Mutating an antibody against a Tannerella ATP synthase subunit

The target is the ATP synthase F1 complex delta/epsilon subunit N-terminal domain-containing protein from Tannerella.

Target sequence: MLKIRMISPSGIVYQGECSRIVFPGEVGRFEVLPKHAPIISSLVEGEIECYVASGGEARRIAIRSGFVEVKADRITACVEI

Starting antibody Fv, numbered sequentially along each chain: VH: QVQLVQSGAEVKKPGSSVKVSCKASGGTFSSLEISWVRQAPGQGLEWMGWINTIFGETNYAQKFQGRVIITADESSNTAYMELNSLKSEDTAVYYCAKFGLIFPIFTSESDDDNLTIWGQGTMVTVSS VL: DIVLTQTPLSLPVSLGDQASISCRSSQSIDPDRVNTLFHWYLQKPGQSPKLLIYKISNRDSGVPDRFSGSGSGTDFTLKISRVEAEDLGVYFCSQEVPPKYVTFGAGTKLELK

The two are predicted to dock like this:
């Protein structure tokens, strides 16, 4: 499972676990699965899609901008909502 | 469904310590997020603190800072709350609870990760 | 710290009455946190507290529609349109602040006259 924390200027707005997550990257949407290589990416306006179960519904989070770091199945997203 | 099962009632003398356990079972786990809340007889609810093994964090209410130690063992899905230097006013039912973070920015219904779950409570009596 | 002030502390009713419980928060909820981790719990005698209303106005699973929550800013209200015997107990408002700090109102005891 991926471990995710989403932070905004007002503090932490979400934290939990997901099986996969999709980010609105600057050059396109990209998917993160467990054992993903380390990445730092800027995020553009769009939706983050967080999947708790492999076949389940996505939780969608609208953002205006942000940054994400993925390392060792830990995800930190700094977002403006 | 996730369940939180707590250790049994305890009777303690003033000045001693108590350690209450809270085992999470019945769901999918890879980490543990547990709060501890107490309720003295006839009184309201008092949040004591919280542990999150996802990011290795604890946070304690100011009233209990320095007297409470909250720990967890991910391998057994068990959280612990230790309260030191017990006084008669520490007589209470001690609950563990998982409080979900339900954010309005999500468009889906809540699931197990967002459910609020309470343990059955552990009576701790502090008397001579 | 956030302080939740609940009124009344005791609410005597007859069955079938409407009931209204207020909770005032010492801090306004900002837009990112409208997100708003403000909840209501019911504790019946001898039981653990049980979630009733989450995120101001959403009923938890199995909660009858006679319960409604409302509010914004610092002022929040729980209403029961027709009190039934199973509704008796102590109602607590609660607010969460991420990453995790939780506070509770002092409680409102709903009891028969």
């Amino acid at each position: 499972m991926l471990k995710i924390r989403m932070i905004s200027p007002s503090g932490i707005v979400y934290q939990g676990e997901c099986s996969r997550i999709v980010f609105p990257g600057e050059v396109g949407r990209f998917e993160v699965l467990p054992k993903h290589a380390p990445i730092i990416s800027s995020l553009v306006e769009g939706e983050i899609e967080c999947y708790v179960a492999s076949g389940g519904e996505a939780r969608r989070i609208a953002i205006r901008s942000g940054f994400v770091e993925v390392k060792a199945d830990r995800i930190t997203a700094c977002v403006e909502i | 469904q996730v369940q939180l099962v707590q250790s049994g009632a305890e009777v303690k003398k003033p000045g001693s310590s108590v350690k209450v356990s809270c085992k999470a079972s019945g769901g999918t786990f890879s980490s543990l997020e547990i709060s501890w809340v107490r309720q003295a007889p006839g009184q309201g609810l008092e949040w004591m603190g919280w542990i999150n093994t996802i990011f290795g964090e604890t946070n304690y209410a100011q009233k209990f800072q320095g007297r409470v130690i909250i720990t967890a063992d991910e391998s057994s899905n068990t959280a612990y709350m230790e309260l030191n230097s017990l006084k008669s006013e520490d007589t209470a039912v001690y609950y563990c609870a998982k409080f979900g973070l339900i954010f309005p920015i999500f468009t889906s219904e809540s699931d197990d990760d967002n459910l609020t779950i309470w343990g059955q409570g552990t009576m701790v009596t502090v008397s001579s | 710290d956030i302080v939740l002030t609940q009124t009344p502390l005791s609410l005597p009713v007859s069955l079938g009455d409407q009931a209204s419980i207020s909770c005032r928060s010492s801090q306004s909820i900002d837009p990112d946190r409208v997100n708003t981790l403000f909840h209501w719990y019911l504790q019946k005698p001898g039981q653990s507290p049980k979630l009733l209303i989450y995120k101001i106005s959403n009923r938890d699973s199995g909660v009858p529609d006679r319960f409604s929550g409302s509010g914004s800013g610092t002022d929040f209200t729980l209403k029961i349109s027709r009190v039934e015997a199973e509704d008796l107990g102590v109602y607590f408002c609660s607010q969460e602040v991420p990453p995790k700090y939780v506070t509770f109102g002092a409680g409102t005891k709903l009891e028969l006259k």

All structures and binding effects described here are computed predictions, and none has been measured.

What happens when heavy Phe103→Tyr, Phe106→Val and Ser108→Gly are combined with light Val34→Leu? In the third heavy-chain loop, Phe103 rests against target Tyr14, heavy Phe106 meets target Tyr14, Arg59 and Ile61, and heavy Ser108 grazes target Ala58 and Arg59. Val34, in the first light-chain loop, makes no consistent contact.

The variant ranks better than the start and becomes the working design. Heavy Tyr103 adds target Val13, heavy Val106 keeps its predecessor's partners, and light Leu34 reaches target Val13 and Ile81. Wider hydrophobic coverage may explain the gain, though no single mutation can be credited.

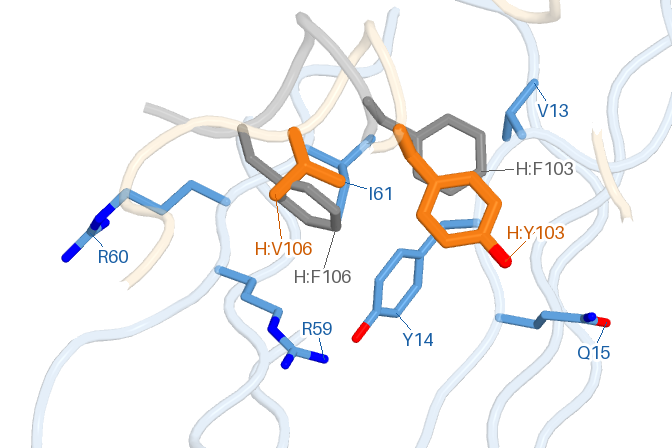
Heavy Phe106→Val and Phe103→Tyr, with old side chains in gray, new ones in orange, and target residues including Val13, Tyr14, Arg59 and Ile61 in blue. Each close-up shows one of several predicted models, with close polar atoms joined by dashes; the text counts only contacts that most of the models share.

How do heavy Tyr103→Pro and Thr107→Tyr fare together? The existing tyrosine lies against target Val13 and Tyr14, while the threonine hydrogen-bonds to the backbone of target Arg60.

They rank worse, and the working design stands. The antibody can no longer be placed reliably on the target. Proline removes an aromatic ring and constrains the backbone, which could disturb the third heavy-chain loop, but either mutation may be responsible.

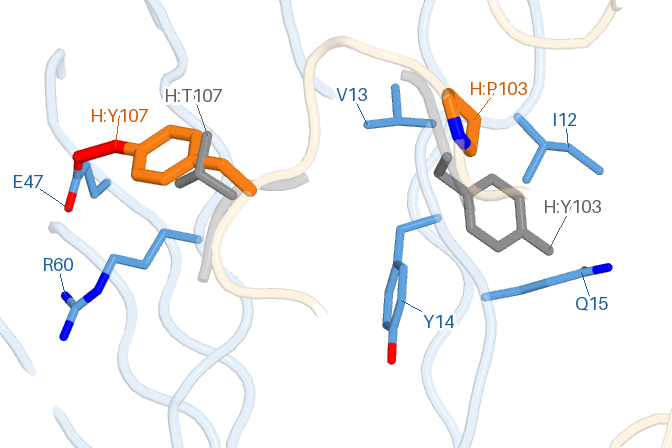
Heavy Thr107→Tyr and Tyr103→Pro, with target Val13, Tyr14 and Arg60.

What comes of heavy Phe99→Glu with heavy Glu109→Tyr, both in that same loop? The phenylalanine has no regular partner on the target, and heavy Glu109 only brushes target Glu57.

This pair ranks better and is carried forward. Heavy Tyr109 lies against target Arg59, while heavy Glu99 stays out of steady contact. Trading an acid near another acid for a ring that can lie along an arginine plausibly helps, although an indirect effect from heavy position 99 remains possible.

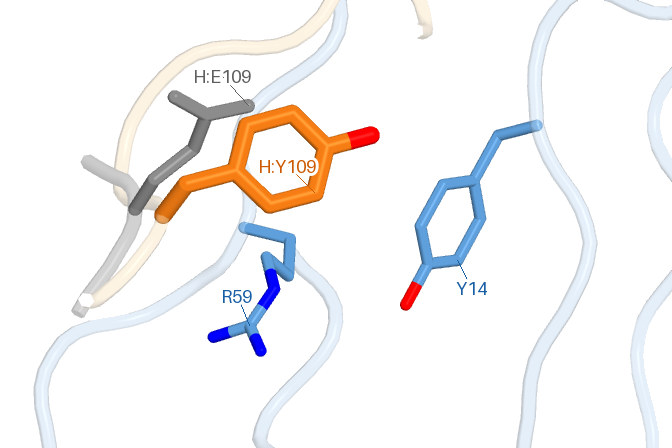
Heavy Glu109→Tyr beside target Tyr14 and Arg59.

What if heavy Glu33→Ser, Phe55→Pro and Ile105→Val accompany light Asp32→Glu? In that order, the old residues hydrogen-bond to target Gln15, rest on target Lys3 and Arg5, contact target Ile81, and skim target Ser10.

The result ranks far worse and is dropped. With no dependable model of the complex, the cause is uncertain. The heavy-chain mutations all shrink side chains that touch the target, so several supports may be lost together.

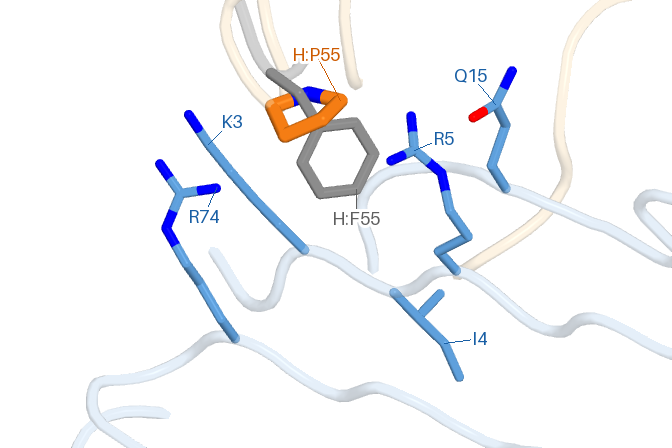
Heavy Phe55→Pro, overlaid on the earlier design's pose, with target Lys3, Ile4 and Arg5.

What does heavy Phe55→Trp do alone? This phenylalanine, in the second heavy-chain loop, sits against Lys3 and Arg5 on a target strand.

Tryptophan ranks far worse, so phenylalanine stays. The prediction yields no trustworthy binding arrangement. Aromatic character appears not to be enough here, and the larger double ring may not fit against these long target side chains.

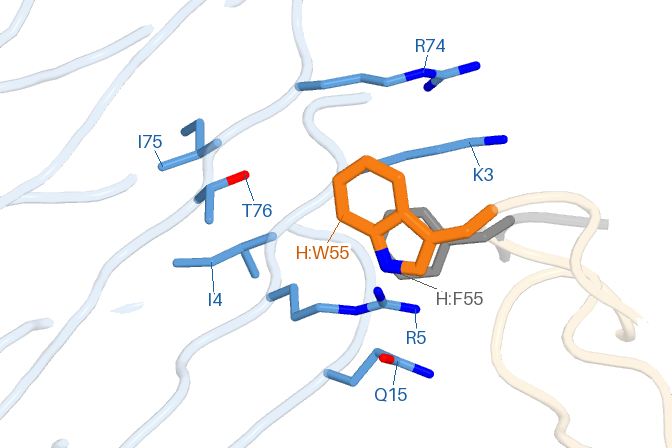
Heavy Phe55→Trp near target Lys3, Arg5, Gln15 and Arg74.

And heavy Phe55→Tyr paired with light Leu34→His? The phenylalanine contacts target Lys3 and Arg5. The leucine touches target Ser10 and Val13 and shares a backbone hydrogen bond with that serine.

This variant also ranks far worse and is discarded. Its position on the target is unresolved. Taken with the tryptophan result, this suggests that heavy position 55 may have little room even for an added hydroxyl, but the histidine could share the blame.

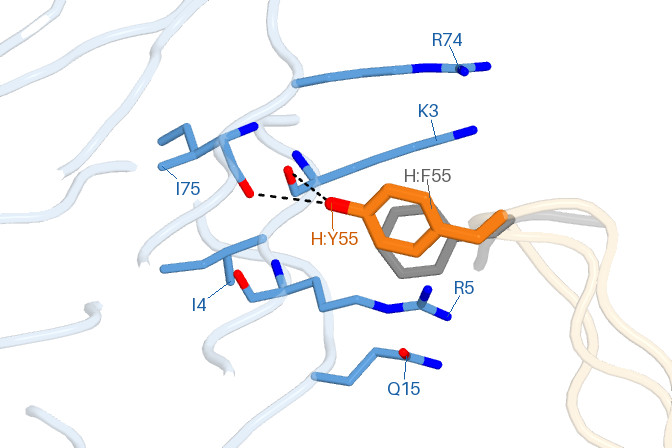
Heavy Phe55→Tyr near target Lys3, Ile4, Arg5 and Gln15.

How does light Leu34→His fare alongside heavy Gly108→Tyr? The leucine engages target Ser10 and Val13, and the glycine makes only glancing contact with target Glu57, Ala58 and Arg59.

The combination ranks worse and is not kept. The antibody shifts, with heavy Tyr108 hydrogen-bonding to target Glu57 and the backbone of target Arg60. Light His34 touches target Ile81 but gives up the leucine's contacts. That loss, or the shift itself, may outweigh the new bonds.

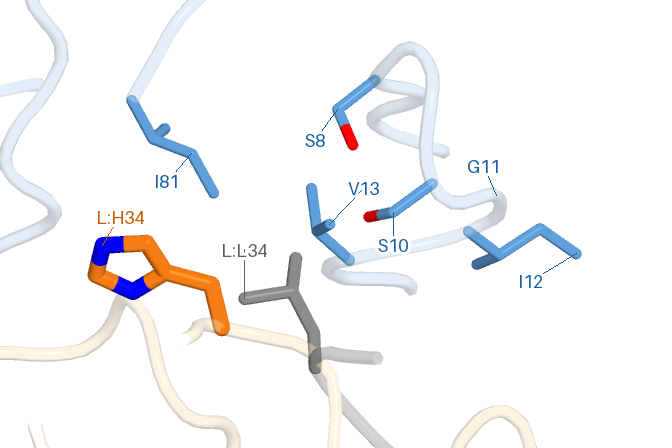
Light Leu34→His with target Ser10, Val13 and Ile81.

What is the effect of heavy Glu33→Asn and Tyr103→Gly? Both old residues hydrogen-bond to target Gln15, and the tyrosine also covers target Val13 and Tyr14.

The pair ranks far worse and is set aside. No reliable structure of the complex emerges. Glycine removes the ring and may loosen the loop, which would fit the earlier result with proline at heavy position 103, though neither substitution is tested alone.

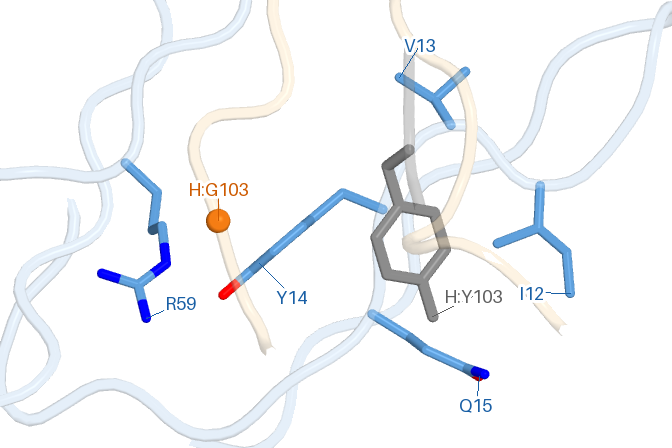
Heavy Tyr103→Gly, overlaid on the earlier design's pose, with target Val13, Tyr14 and Gln15.

What follows from heavy Ser31→Asp and Ile105→Tyr? The serine, in the first heavy-chain loop, sits against target Glu17, and the isoleucine against target Ile81.

The variant ranks better, and both mutations join the working design. Heavy Asp31 touches target Gly16, hydrogen-bonds to the backbone of target Glu17 and forms a salt bridge with target Arg59. Heavy Tyr105 retains the contact with target Ile81. The new polar interactions may help, though the two mutations' effects cannot be separated.

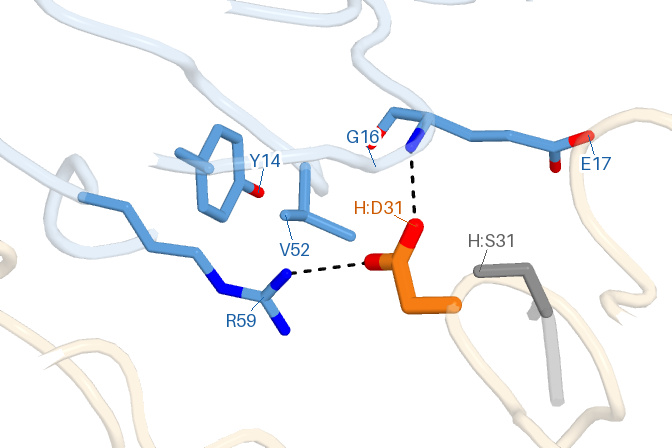
Heavy Ser31→Asp with target Gly16, Glu17 and Arg59.

How does heavy Glu57→Gln compare? This glutamate, in the second heavy-chain loop, forms a salt bridge with target Arg5.

Glutamine ranks worse, and the glutamate remains. The amide still hydrogen-bonds to target Arg5, but some contacts elsewhere disappear, including a hydrogen bond from heavy Asn52 to target Gln15. Because the two side chains are so similar in shape, the negative charge is probably what matters.

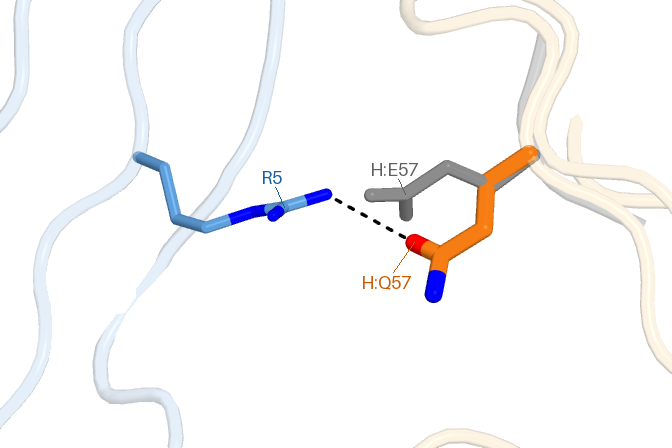
Heavy Glu57→Gln beside target Arg5.

What about heavy Tyr109→Asp? In the working design, the tyrosine lies against target Tyr14 and Arg59.

The mutation ranks worse and is left behind. Heavy Asp109 forms a salt bridge with target Arg59 and a backbone hydrogen bond with target Ala58. However, it no longer reaches target Tyr14, and heavy Asp113 loses its own bridge to the arginine. The variant seems merely to exchange one charge pair for another while sacrificing the ring's broad contact.

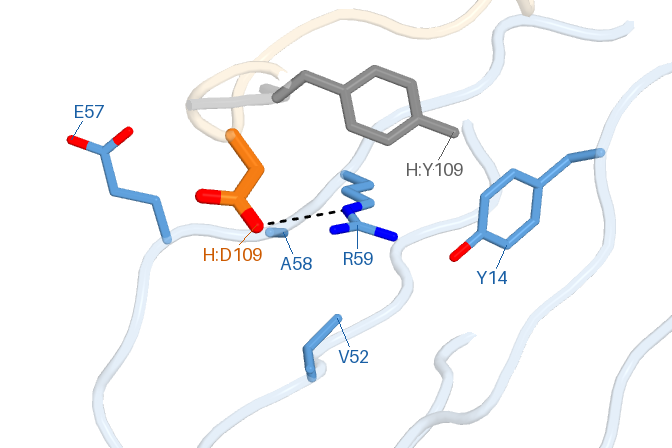
Heavy Tyr109→Asp with target Tyr14, Ala58 and Arg59.

What does light Arg33→Asn change? The arginine, in the first light-chain loop, only skims target Ser10.

Asparagine ranks better and enters the working design. It too just grazes target Ser10, and light Leu34 loses a contact with target Gly11, so the contacts do not explain the improvement.

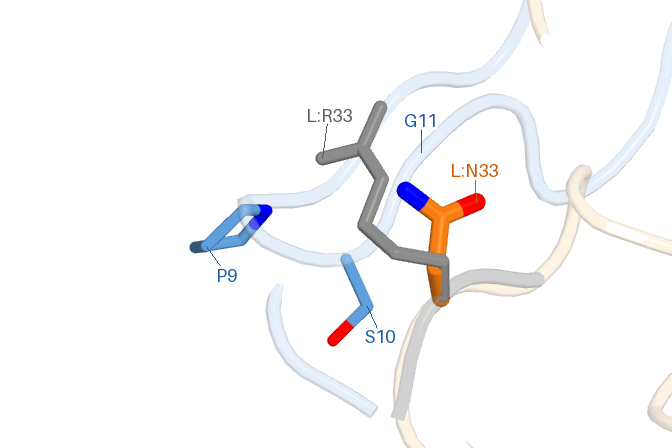
Light Arg33→Asn near target Pro9, Ser10 and Gly11.

What happens when light Leu34→Val restores the starting residue? The leucine rests on target Ser10 and Val13, and its backbone hydrogen-bonds to that of the serine.

The reversal ranks worse, so leucine is kept. Light Val34 merely brushes target Ser10 and Ile12, and neighboring light Asn35 loses both its hydrogen bond and its close contact with target Ile12. This single mutation shows that leucine contributes in the predictions, probably because its longer nonpolar side chain reaches target Val13 and helps seat the loop.

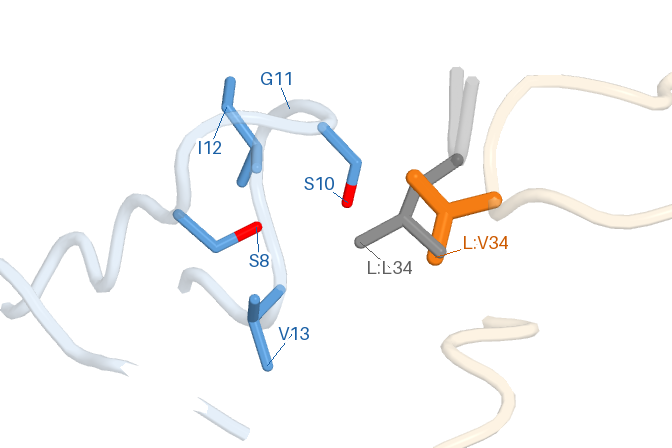
Light Leu34→Val with target Ser10, Ile12 and Val13.

Where do heavy Ile54→Val and light Pro98→Ile lead? The isoleucine, in the second heavy-chain loop, touches target Lys3, Gln15 and Gly16, and its backbone hydrogen-bonds to the lysine. The proline, in the third light-chain loop, has no consistent target partner.

Together they rank worse, and neither is retained. Heavy Val54 keeps the hydrogen bond but trades target Gln15 for Glu17, while light Ile98 reaches target Ile12. Heavy Asp31 loses its hydrogen bond to the backbone of target Glu17. The shorter valine may unsettle this region, though removing the proline could also carry a cost.

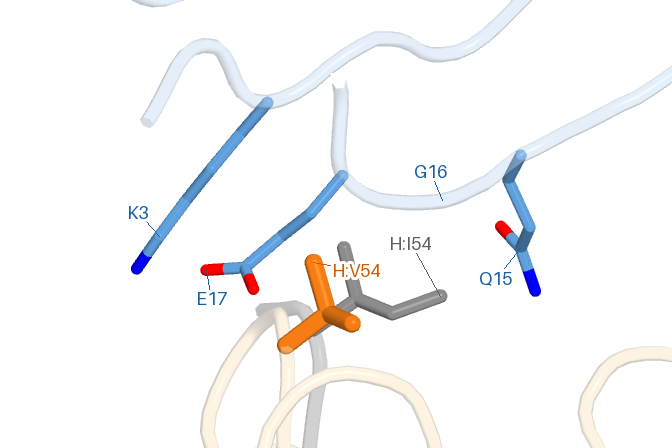
Heavy Ile54→Val with target Lys3, Gln15, Gly16 and Glu17.

What results from heavy Asp113→Ser? The aspartate, in the third heavy-chain loop, forms a salt bridge with target Arg59.

With serine the design ranks worse, and the aspartate stays. Heavy Ser113 makes no lasting contact, and heavy Asp31 loses its hydrogen bond to target Glu17. Heavy Val106 and Thr107 gain contacts with target Arg59 and Arg60, respectively, but these apparently do not make up for the missing charge pair.

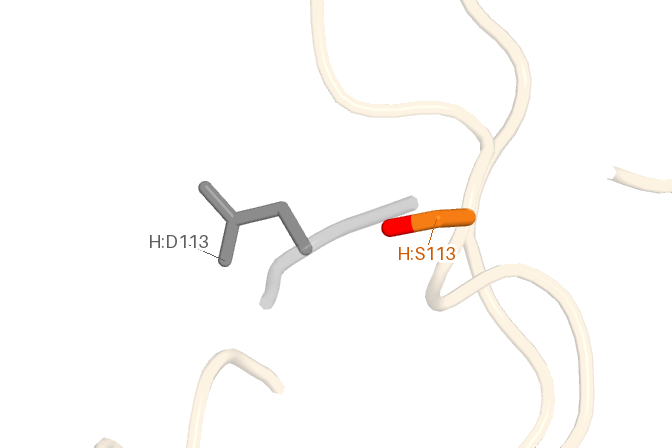
Heavy Asp113→Ser, with the old antibody overlaid on the new pose and no target residue close enough to be drawn.

How does heavy Ile54→Val behave with light Asp32→Tyr? The isoleucine meets target Lys3, Gln15 and Gly16, while the aspartate lightly touches target Ser10.

This pairing ranks far worse and is dropped. Heavy Val54 again swaps target Gln15 for Glu17. Light Tyr32 finds no steady partner, and light Leu34 loses its hold on target Ser10 and Val13. Since the other variant with this valine suffers less, the bulky tyrosine may add harm by displacing the first light-chain loop.

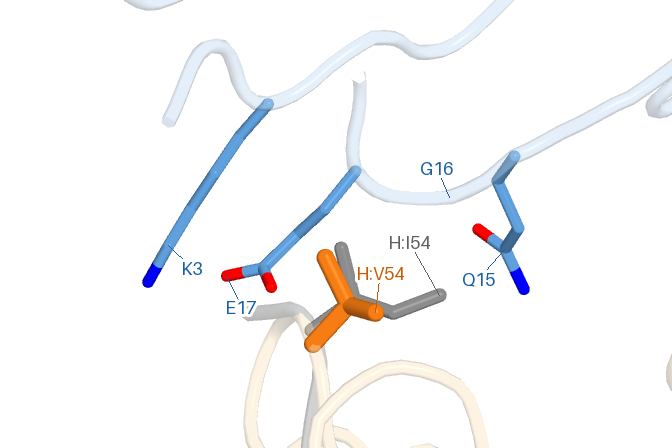
Heavy Ile54→Val beside target Lys3, Gln15, Gly16 and Glu17.

What comes of light Asn33→Ile? The asparagine makes only faint contact with target Ser10.

Isoleucine ranks worse, leaving the working design unchanged. It is just as marginal against target Ser10, while light Asn35 no longer rests on target Ile12, and target Gln15 passes from heavy Ile54 to heavy Phe55. An indirect effect on loop shape could account for asparagine outranking both arginine and isoleucine, but the direct contacts give no reason.

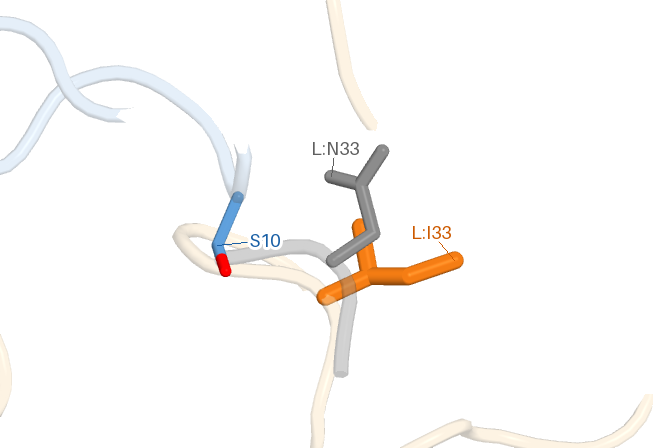
Light Asn33→Ile near target Ser10.

What if heavy Asp31→Asn, Glu33→Ile, Tyr105→Phe and Asp113→Asn are made together? Both aspartates form salt bridges with target Arg59. Heavy Asp31 also touches target Gly16 and hydrogen-bonds to the backbone of target Glu17, close to that residue's like charge. Heavy Glu33 hydrogen-bonds to target Gln15, and the tyrosine rests on target Ile81.

The variant ranks worse and is not adopted. Heavy Asn31 keeps the hydrogen bond and heavy Phe105 still meets target Ile81, but both salt bridges vanish and heavy Ile33 only grazes target Gln15. These losses probably outweigh any relief from repulsion near target Glu17.

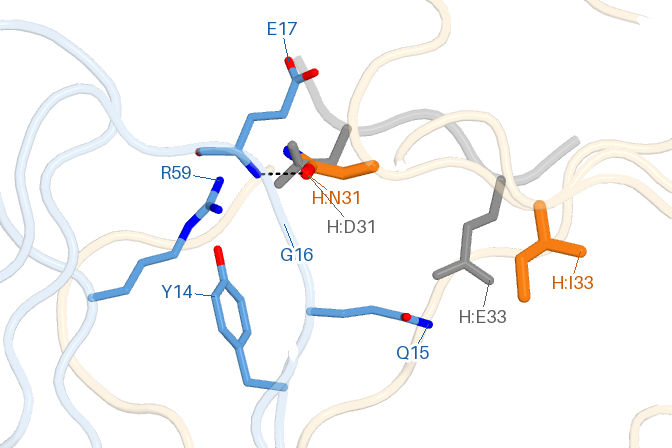
Heavy Asp31→Asn and Glu33→Ile with target Gln15, Glu17 and Arg59.

Which design comes out best overall? It is the working design reached with light Arg33→Asn, which also carries light Val34→Leu and heavy Ser31→Asp, Phe99→Glu, Phe103→Tyr, Ile105→Tyr, Phe106→Val, Ser108→Gly and Glu109→Tyr. It ranks far better than the start, and its interface is predicted with moderate confidence.

Final sequence: VH: QVQLVQSGAEVKKPGSSVKVSCKASGGTFSDLEISWVRQAPGQGLEWMGWINTIFGETNYAQKFQGRVIITADESSNTAYMELNSLKSEDTAVYYCAKEGLIYPYVTGYSDDDNLTIWGQGTMVTVSS VL: DIVLTQTPLSLPVSLGDQASISCRSSQSIDPDNLNTLFHWYLQKPGQSPKLLIYKISNRDSGVPDRFSGSGSGTDFTLKISRVEAEDLGVYFCSQEVPPKYVTFGAGTKLELK

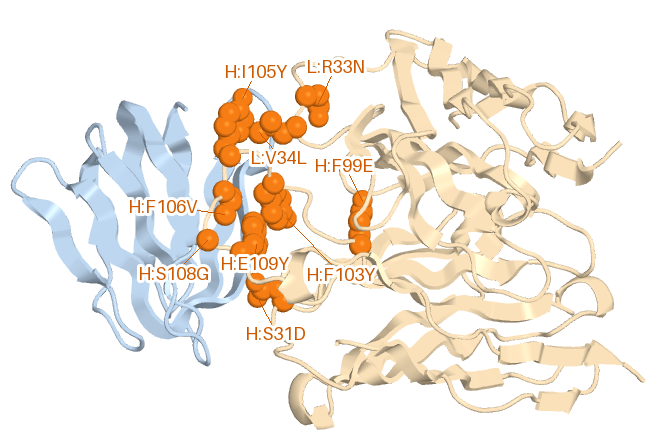
The whole final complex, with the target in pale blue, the antibody in pale orange, and side chains that differ from the start as orange spheres.

What does this target want from a binder? The predictions favor acids facing its arginines: heavy Glu57 at target Arg5, and heavy Asp31 and Asp113 at target Arg59. They also favor a ring against that second arginine, where heavy Tyr109 outranks a further acid. Single mutations support heavy positions 57, 109 and 113, while heavy position 31 is tested only in combinations.

Along the target's strands, the predictions favor closely fitted nonpolar and aromatic side chains. The clearest cases are heavy Phe55 against target Lys3, Ile4 and Arg5, and light Leu34 against target Val13 and the nearby loop residue Ser10. Combined mutations also point to heavy Ile54 at target Lys3 and Gln15, heavy Tyr103 across target Val13 to Gln15, and heavy Glu33 as a hydrogen-bond partner for target Gln15. Heavy Tyr105 and Val106 cover target Ile81 and Ile61, while heavy Thr107 and light Asn35 hydrogen-bond to the target backbone. Asparagine is preferred at light position 33, for unclear reasons.

The predictions disfavor neutralizing the salt-bridging acids, replacing heavy Phe55 even with a larger aromatic residue, and shortening light Leu34. With less certainty, they also disfavor removing the ring at heavy position 103, shortening heavy Ile54 and adding bulk at light position 32.